The starting design is a 67-residue minibinder that rests two helices against a PadR family transcriptional regulator from Hyphomicrobiales. All structures and binding outcomes here come from computation, not measurement.

Target: MFDPGALRLVVLGLIAEEPRHGYDVIKALEARFQGAYSPSAGAIYPMLQMMEETDLVTSTTTGNKRLYTITDQGLAYLDENRAELDKINGQLDSASGEIHNAALGEEMHALSFALRSKLRSGSLTAEKAEELRNILKRVRREIEDL

Starting binder: SKEEERKRLEEELYKDEKQFKRHVEEIKAFYLGKGLIKSYKEAYLDIKDGFEFNKAIIEAKLKELDQ

Predicted structure:
Amino acid sequence: MFDPGALRLVVLGLIAEEPRHGYDVIKALEARFQGAYSPSAGAIYPMLQMMEETDLVTSTTTGNKRLYTITDQGLAYLDENRAELDKINGQLDSASGEIHNAALGEEMHALSFALRSKLRSGSLTAEKAEELRNILKRVRREIEDL
Amino acid sequence: SKEEERKRLEEELYKDEKQFKRHVEEIKAFYLGKGLIKSYKEAYLDIKDGFEFNKAIIEAKLKELDQ
């Protein structure tokens, strides 16, 4: 059985990646765990309601469906718990066989979070975006030379 | 092969339908057991719409294999 606090962090992280409907969260969790965990709709939908009540996410309704989007408070909550979330995601990657090293998985998720935060901030000038591009090119080349 | 892909798609459809029914029973147990009818209806429609969308995609792929 998955720890409720850890599950909440993973769910909030999924919504931070992109806005999602409740069913999309369930499908994303199922894909993330590759059948090792089958999330309960009876747990996920109340969790989303609680996260909205505590302003970690907000929702808009189109037709009869709610689309959940992370708030600034939700992003701050993720940042405060980023190390724990990255560890959980690294453990999930290791268990799935995609990455054979949990510590490497943790570092990859930390890097991904840093990139998304920088791109999301809207603070990148053309100069800084080119600098970031060059950093990424260098990292890619160094990885290929291993 | 087309036959291997057809079998995979049919198995996915069967699995998705079983999961849909399970999800509906879970929200019934949680929401209707507590008298939270509005929350049940919202969750049900979200689950049903997602299931039907995925089903339509799989059925379209199966139809392409028959051509």
């Amino acid at each position: 059985m998955f720890d409720p606090g850890a599950l909440r962090l993973v769910v909030l992280g999924l919504i931070a990646e992109e806005p999602r409907h409740g069913y999309d969260v369930i499908k994303a969790l199922e894909a993330r765990f590759q059948g090792a965990y089958s999330p309960s709709a009876g747990a996920i939908y109340p969790m989303l309601q609680m996260m909205e009540e505590t302003d970690l996410v907000t929702s808009t309704t189109t037709g009869n469906k709610r689309l959940y989007t992370i708030t600034d408070q939700g992003l701050a909550y993720l940042d405060e718990n980023r190390a724990e979330l990255d560890k959980i995601n690294g453990q999930l990657d290791s268990a799935s066989g995609e990455i054979h090293n949990a510590a490497l998985g943790e570092e990859m998720h930390a890097l991904s979070f840093a990139l998304r935060s920088k791109l999301r901030s809207g603070s990148l000038t053309a100069e800084k975006a080119e600098e970031l591009r060059n950093i990424l090119k260098r990292v890619r080349r160094e990885i290929e030379d291993l | 092969s087309k036959e291997e892909e057809r079998k995979r798609l049919e198995e996915e459809l069967y699995k998705d339908e079983k999961q849909f029914k399970r999800h509906v029973e879970e929200i019934k147990a949680f929401y209707l057991g507590k008298g939270l009818i509005k929350s049940y209806k919202e969750a049900y429609l979200d689950i049903k719409d997602g299931f039907e969308f995925n089903k339509a995609i799989i059925e379209a792929k199966l139809k392409e294999l028959d051509q």

The binder's first helix covers the target's Ser40, Ala41 and Pro46 with Glu26, His23, Ile27, Phe30 and Tyr31. On its second helix, Asp46 hydrogen-bonds to the target's Tyr45 and to the backbone of target Gly22 and Tyr23. Binder Asp16, Glu42 and Asp49 form salt bridges with target Lys27, Arg66 and Lys65, respectively. Each round mutates the best design so far, the parent sequence.

Q: After Phe30Glu, does the binder bind the target more or less avidly?

A: Apparently neither; predicted binding looks about the same. On the binder's first helix, Phe30 lies against the target's Pro46, and the glutamate touches both Pro46 and Gly42. New contacts elsewhere, including a salt bridge from binder Lys15 to target Glu106, bring no net gain. The aromatic ring seems dispensable, but the parent sequence stays.

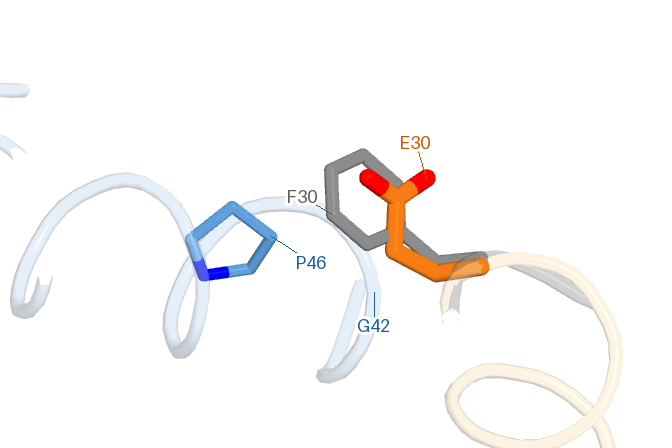
Phe30Glu beside target Gly42 and Pro46, with the old side chain in gray, the new in orange and target residues in blue. Here and below, any dashes link polar atoms that lie close in one sampled model; the description keeps to bonds found in a majority of the models.

Q: True or false: with Asp16Ser/Glu42Asp/Ala43Met, the binder no longer binds as well as the parent sequence.

A: True, it is predicted to bind less well. The binder's Ser16 gives up the salt bridge to target Lys27, while Asp42 still pairs with target Arg66. Binder Met43 keeps alanine's contact with target Tyr45 and adds Gln49. The lost charge pair may be the cost, though the three mutations can't be separated. None is kept.

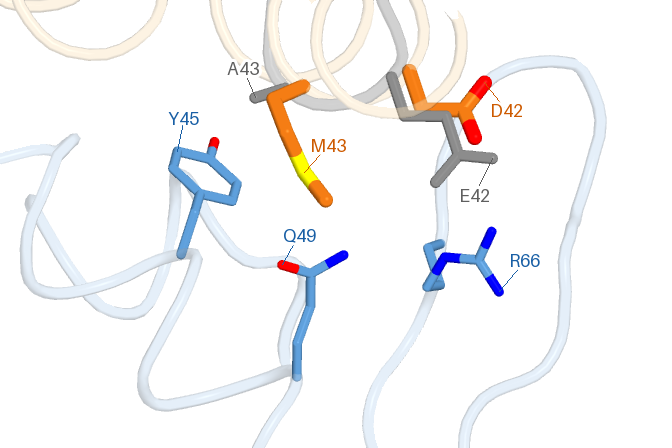
Ala43Met and Glu42Asp with target Tyr45, Gln49 and Arg66.

Q: Does Asp16Met/Arg22Gln/Glu26Lys favour binding or disfavour it?

A: It strongly disfavours it in the prediction, which finds no reliable pose. In the parent sequence, these first-helix residues supply a salt bridge to target Lys27 and hydrogen bonds to target Ser38 and the Ala41 backbone. Lysine cannot accept a backbone hydrogen bond as glutamate can, which may contribute. The variant is dropped.

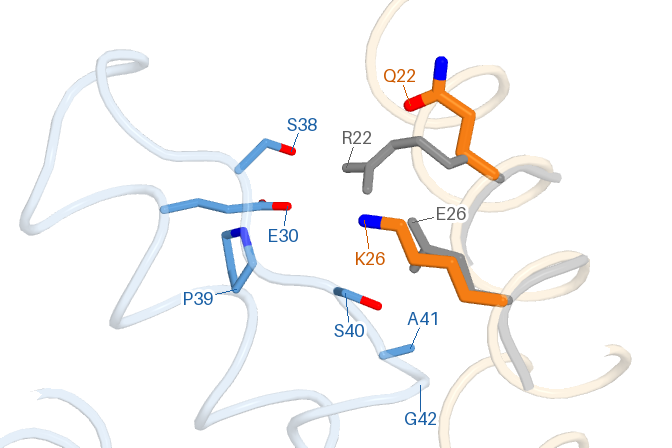
Glu26Lys and Arg22Gln, overlaid on the parent pose, near target Glu30 and Ser38 through Gly42.

Q: After Gln19Arg/Phe30Ala/Gly33Glu, is binding more or less avid?

A: More avid, the prediction suggests. The binder's Gln19 only grazes target Lys27 and Glu30, whereas the longer, positive arginine forms a salt bridge with that glutamate. Binder Ala30 sits against target Gly42 instead of Pro46, and binder Ile27 gains contact with target Tyr45. Position 33 makes no lasting contact either way. The new charge pair is a plausible cause, though it isn't tested alone. All three mutations enter the parent sequence.

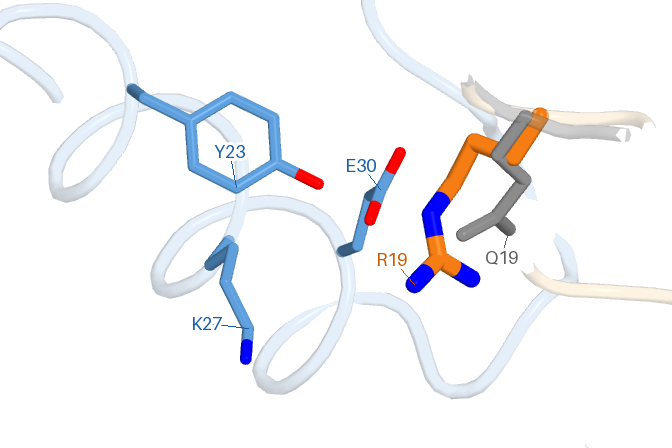
Gln19Arg with target Tyr23, Lys27 and Glu30.

Q: True or false: with Ala30Ser/Glu42Phe/Asp49Pro, the binder falls short of the parent sequence.

A: True; predicted binding is far weaker, with no convincing pose. The binder's Phe42 cannot replace glutamate's salt bridge to target Arg66, and Ser30 puts a hydroxyl where alanine meets target Gly42. Proline replaces the aspartate against target Lys65 and may also kink the binder's second helix. Any of these could matter, and none is retained.

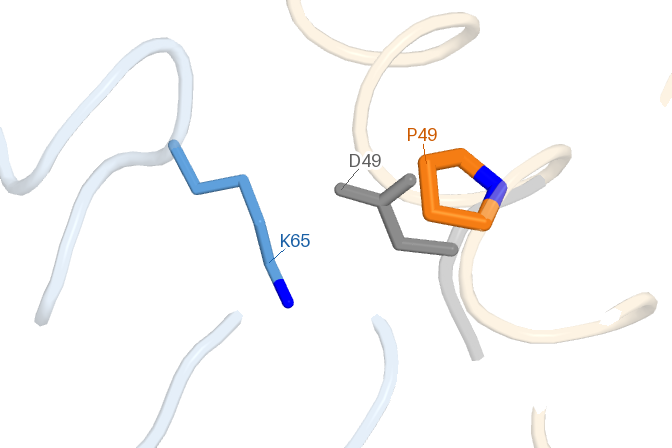
Asp49Pro, overlaid on the parent pose, beside target Lys65.

Q: Is Glu42Lys/Leu45Met favourable or unfavourable for binding?

A: Very unfavourable, as modelled. The binder's Met45 touches target Asn64 just as leucine does, but Lys42 puts a positive charge next to target Arg66, where there was a salt bridge. Binder Tyr31 and Ser39 also lose contacts with target Gln49. Repulsion is the likeliest explanation, and the parent sequence stands.

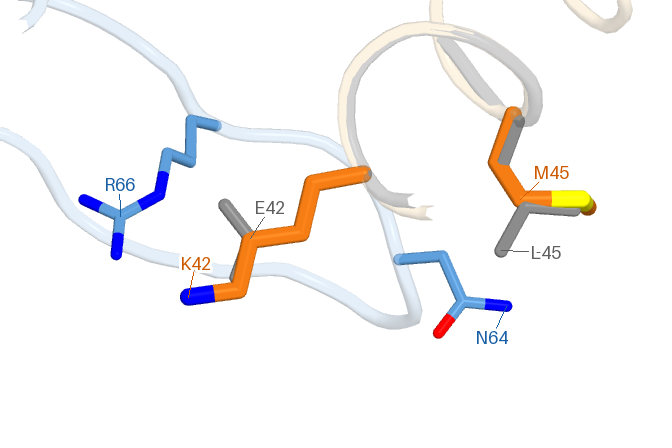
Glu42Lys and Leu45Met with target Asn64 and Arg66.

Q: With Glu26Ile, does the binder hold the target more or less avidly?

A: Far less avidly, by prediction, and no dependable pose emerges. The parent's Glu26 hydrogen-bonds to target Ser40 and the backbone of Ala41, where a loop leads into a helix. Isoleucine can make neither bond. Since this mutation comes alone, it is good evidence that the polar contact matters. Glutamate stays.

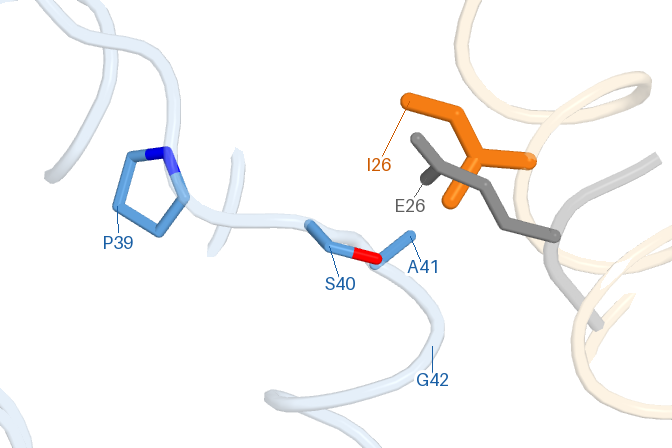
Glu26Ile next to target Pro39, Ser40, Ala41 and Gly42.

Q: True or false: with Glu4Ala/Asn54Asp, the binder no longer matches the parent sequence in binding.

A: False; it is now expected to bind better. On the binder's second helix, Asn54 only brushes target Lys27. Aspartate, similar in size but negative, forms a salt bridge with that lysine and a hydrogen bond with target Tyr23. Binder position 4 has no steady contact before or after, so the aspartate is the likelier contributor. Both mutations carry forward.

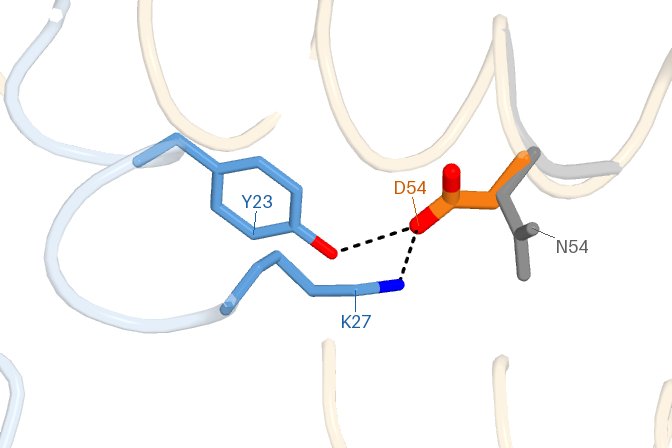
Asn54Asp with target Tyr23 and Lys27.

Q: Does Glu26Met/Asp54Arg favour binding or disfavour it?

A: It heavily disfavours predicted binding, leaving no trustworthy pose. The binder's Met26 lacks the carboxylate that bonds to the target's Ala41 backbone. Binder Arg54 replaces the acid paired with target Lys27 and Tyr23, and would probably repel the lysine. Either could be enough, and both are discarded.

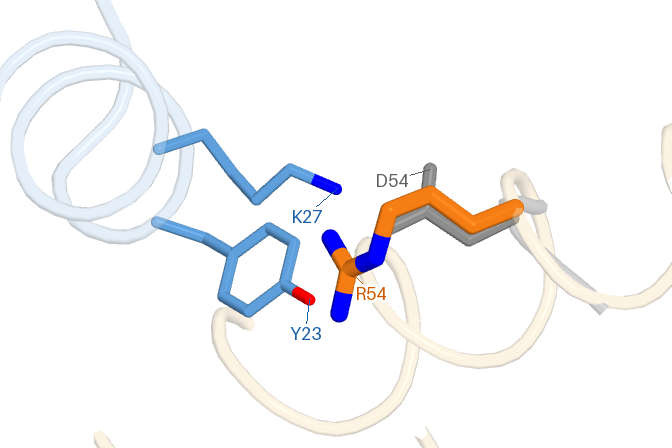
Asp54Arg, overlaid on the parent pose, near target Tyr23 and Lys27.

Q: After Glu26Ser/Ala43Leu/Asp46Ile, is binding more or less avid?

A: Much less avid in the model, and the binder sits differently. Its Ser26 loses touch with the target, and its Leu43 meets target Phe2 rather than Tyr45. Binder Ile46 trades aspartate's hydrogen bonds to target Gly22, Tyr23 and Tyr45 for nonpolar contact with target Pro4, Ala43, Pro46 and Met47. Those polar bonds probably help fix the binder's placement. The parent sequence is unchanged.

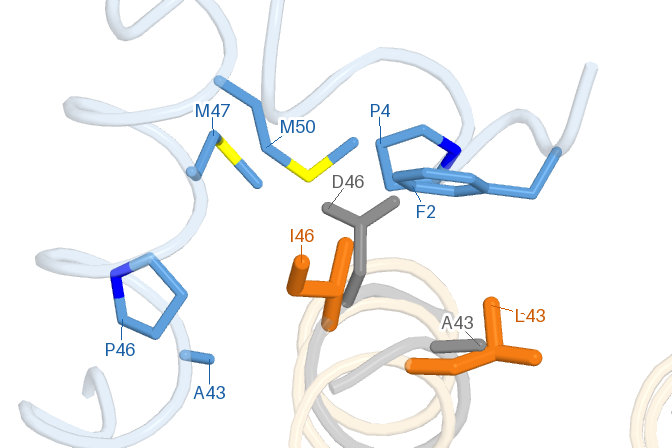
Asp46Ile and Ala43Leu with target Phe2, Pro4, Ala43, Pro46, Met47 and Met50.

Q: True or false: with Ala30Arg/Leu45Ile, the binder no longer binds as well as the parent sequence.

A: True, and the predicted drop is large. The binder's Arg30 reaches target Pro46 as well as Gly42, but Ile45 barely reaches target Asn64, which leucine lies against. Binder Tyr31 and Ser39 both lose their hydrogen bonds to target Gln49. Bulk alone is a doubtful explanation, since position 30 has accommodated phenylalanine and glutamate. Neither mutation is kept.

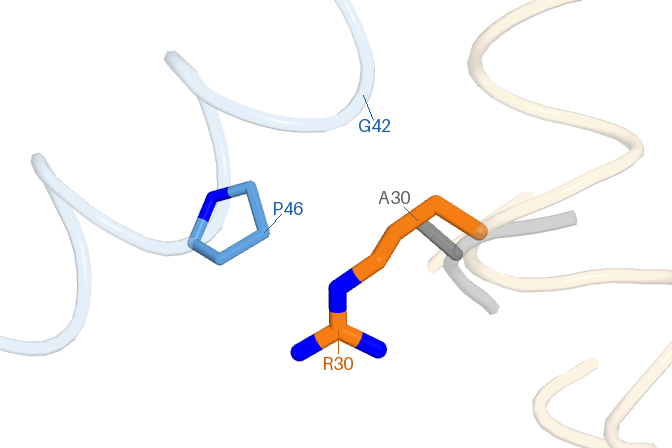
Ala30Arg beside target Gly42 and Pro46.

Q: Does Ile27Asp help binding or hinder it?

A: It hinders predicted binding badly, and no credible pose is found. The binder's Ile27 nestles against target Ala41 and the ring of Tyr45. Aspartate likely sacrifices that hydrophobic contact while placing a charge where it is poorly solvated. Isoleucine remains.

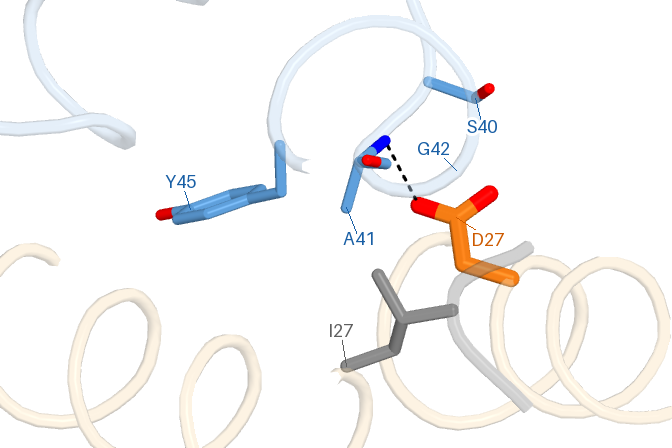
Ile27Asp among target Ser40, Ala41, Gly42 and Tyr45.

Q: After Ile27Glu, does the binder bind more or less avidly?

A: Far less avidly, the model suggests, again without a reliable pose. Glutamate's extra carbon does not make up for isoleucine's fit against target Ala41 and Tyr45. With both acids faring poorly, this spot appears to want a nonpolar side chain, and the parent sequence keeps one.

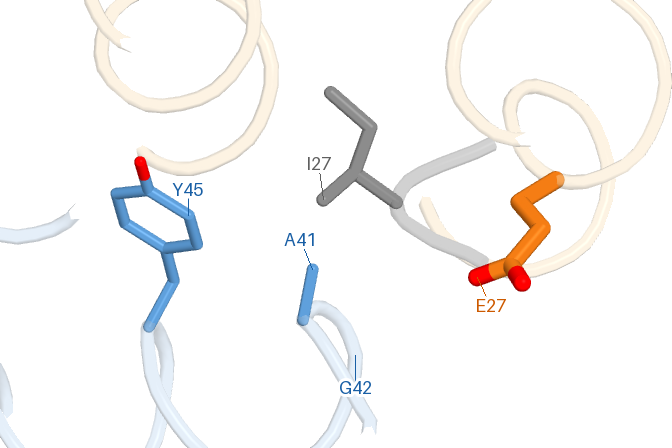
Ile27Glu, overlaid on the parent pose, by target Ala41, Gly42 and Tyr45.

Q: True or false: with His23Leu, the binder binds less well than the parent sequence.

A: False; predicted binding improves. The binder's His23 contacts only target Ala41, while leucine also reaches target Tyr23 and Ile26. Binder Arg22 loses its hydrogen bond to target Ser38, and binder Tyr31 packs less against target Gln49, but fuller coverage of this hydrophobic patch seems to outweigh both. Leu23 joins the parent sequence.

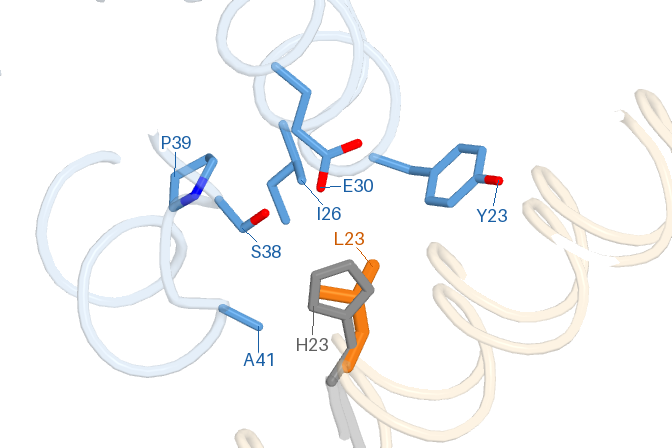
His23Leu with target Tyr23, Ile26, Glu30, Ser38, Pro39 and Ala41.

Q: Does Glu26Arg/Ile27Leu/Tyr31Ser favour binding or disfavour it?

A: It sharply disfavours it, as computed. The binder's Arg26 still touches target Ser40 but loses the bond to the Ala41 backbone, and its Leu27 keeps target Ala41 but not Tyr45. Binder Ser31 gives up tyrosine's contacts with target Tyr45, Pro46 and Gln49. New contacts from binder Arg22, Ile37 and Lys38 apparently can't compensate, so the variant is set aside.

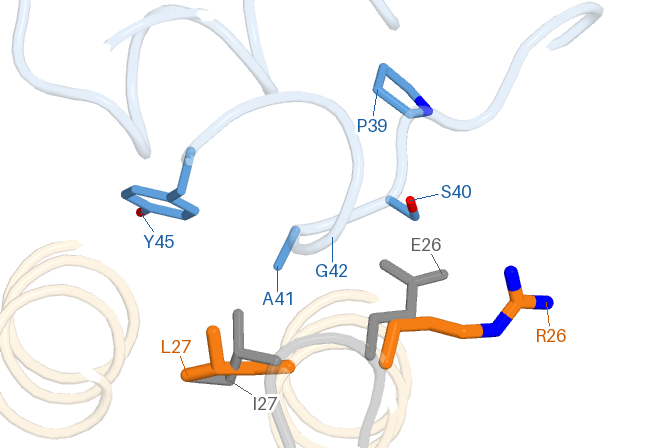
Glu26Arg and Ile27Leu near target Pro39 through Gly42 and Tyr45.

Q: After Ile27Leu/Asp46Trp, is binding more or less avid?

A: Much less avid by prediction, with no dependable pose. Tryptophan is probably too large for the place where binder Asp46 bonds to target Gly22, Tyr23 and Tyr45, and it cannot accept those hydrogen bonds. Leucine may also fit target Ala41 and Tyr45 less well than isoleucine, though it is never tested alone. Neither is adopted.

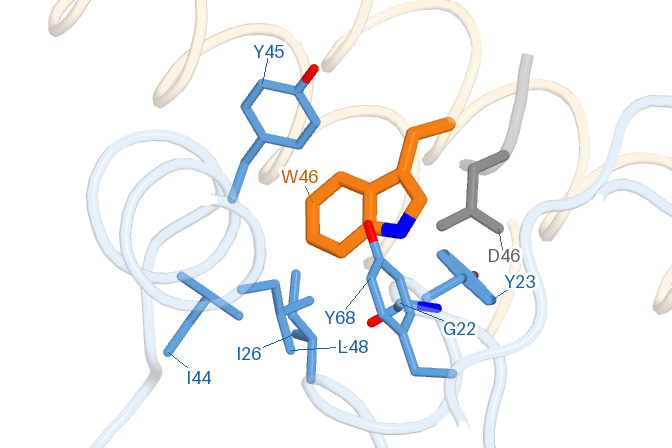
Asp46Trp among target Gly22, Tyr23, Ile26, Ile44, Tyr45, Leu48 and Tyr68.

The best design overall carries Glu4Ala/Gln19Arg/His23Leu/Phe30Ala/Gly33Glu/Asn54Asp. It has a confidently modelled interface and is predicted to bind far better than the starting design.

Final binder: SKEAERKRLEEELYKDEKRFKRLVEEIKAAYLEKGLIKSYKEAYLDIKDGFEFDKAIIEAKLKELDQ

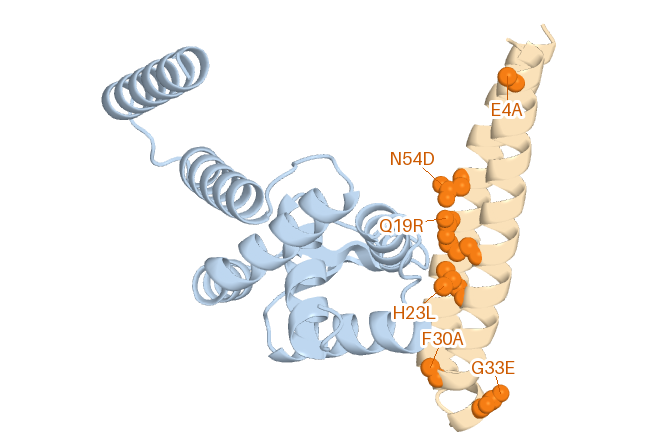
The final complex, with the target in pale blue, the binder in pale orange and side chains that differ from the start as orange spheres.

For this target, the predictions favour a hydrophobic centre held in place by polar contacts. Binder Leu23, Ile27, Tyr31, Ala43 and Ile47 together cover target Tyr23, Ile26, Ala41, Tyr45 and Pro46. The firmest evidence, from single mutations, supports leucine over histidine at binder position 23, isoleucine over an acid at 27, and glutamate over isoleucine at 26. Binder Glu26 and Asp46 both hydrogen-bond to the target's backbone, and every variant replacing either is predicted to bind far worse.

Around that centre, the predictions favour complementary charges: binder Arg19 facing target Glu30, binder Glu42 facing target Arg66, and binder Asp54 facing target Lys27, although none is tested in isolation. Alanine is enough at binder position 30, and the hydrogen bonds from binder Tyr31 and Ser39 to target Gln49 look worth preserving. The changes to avoid are acids at binder position 27, positive charges at 26, 42 or 54, and hydrophobic replacements for Glu26 or Asp46.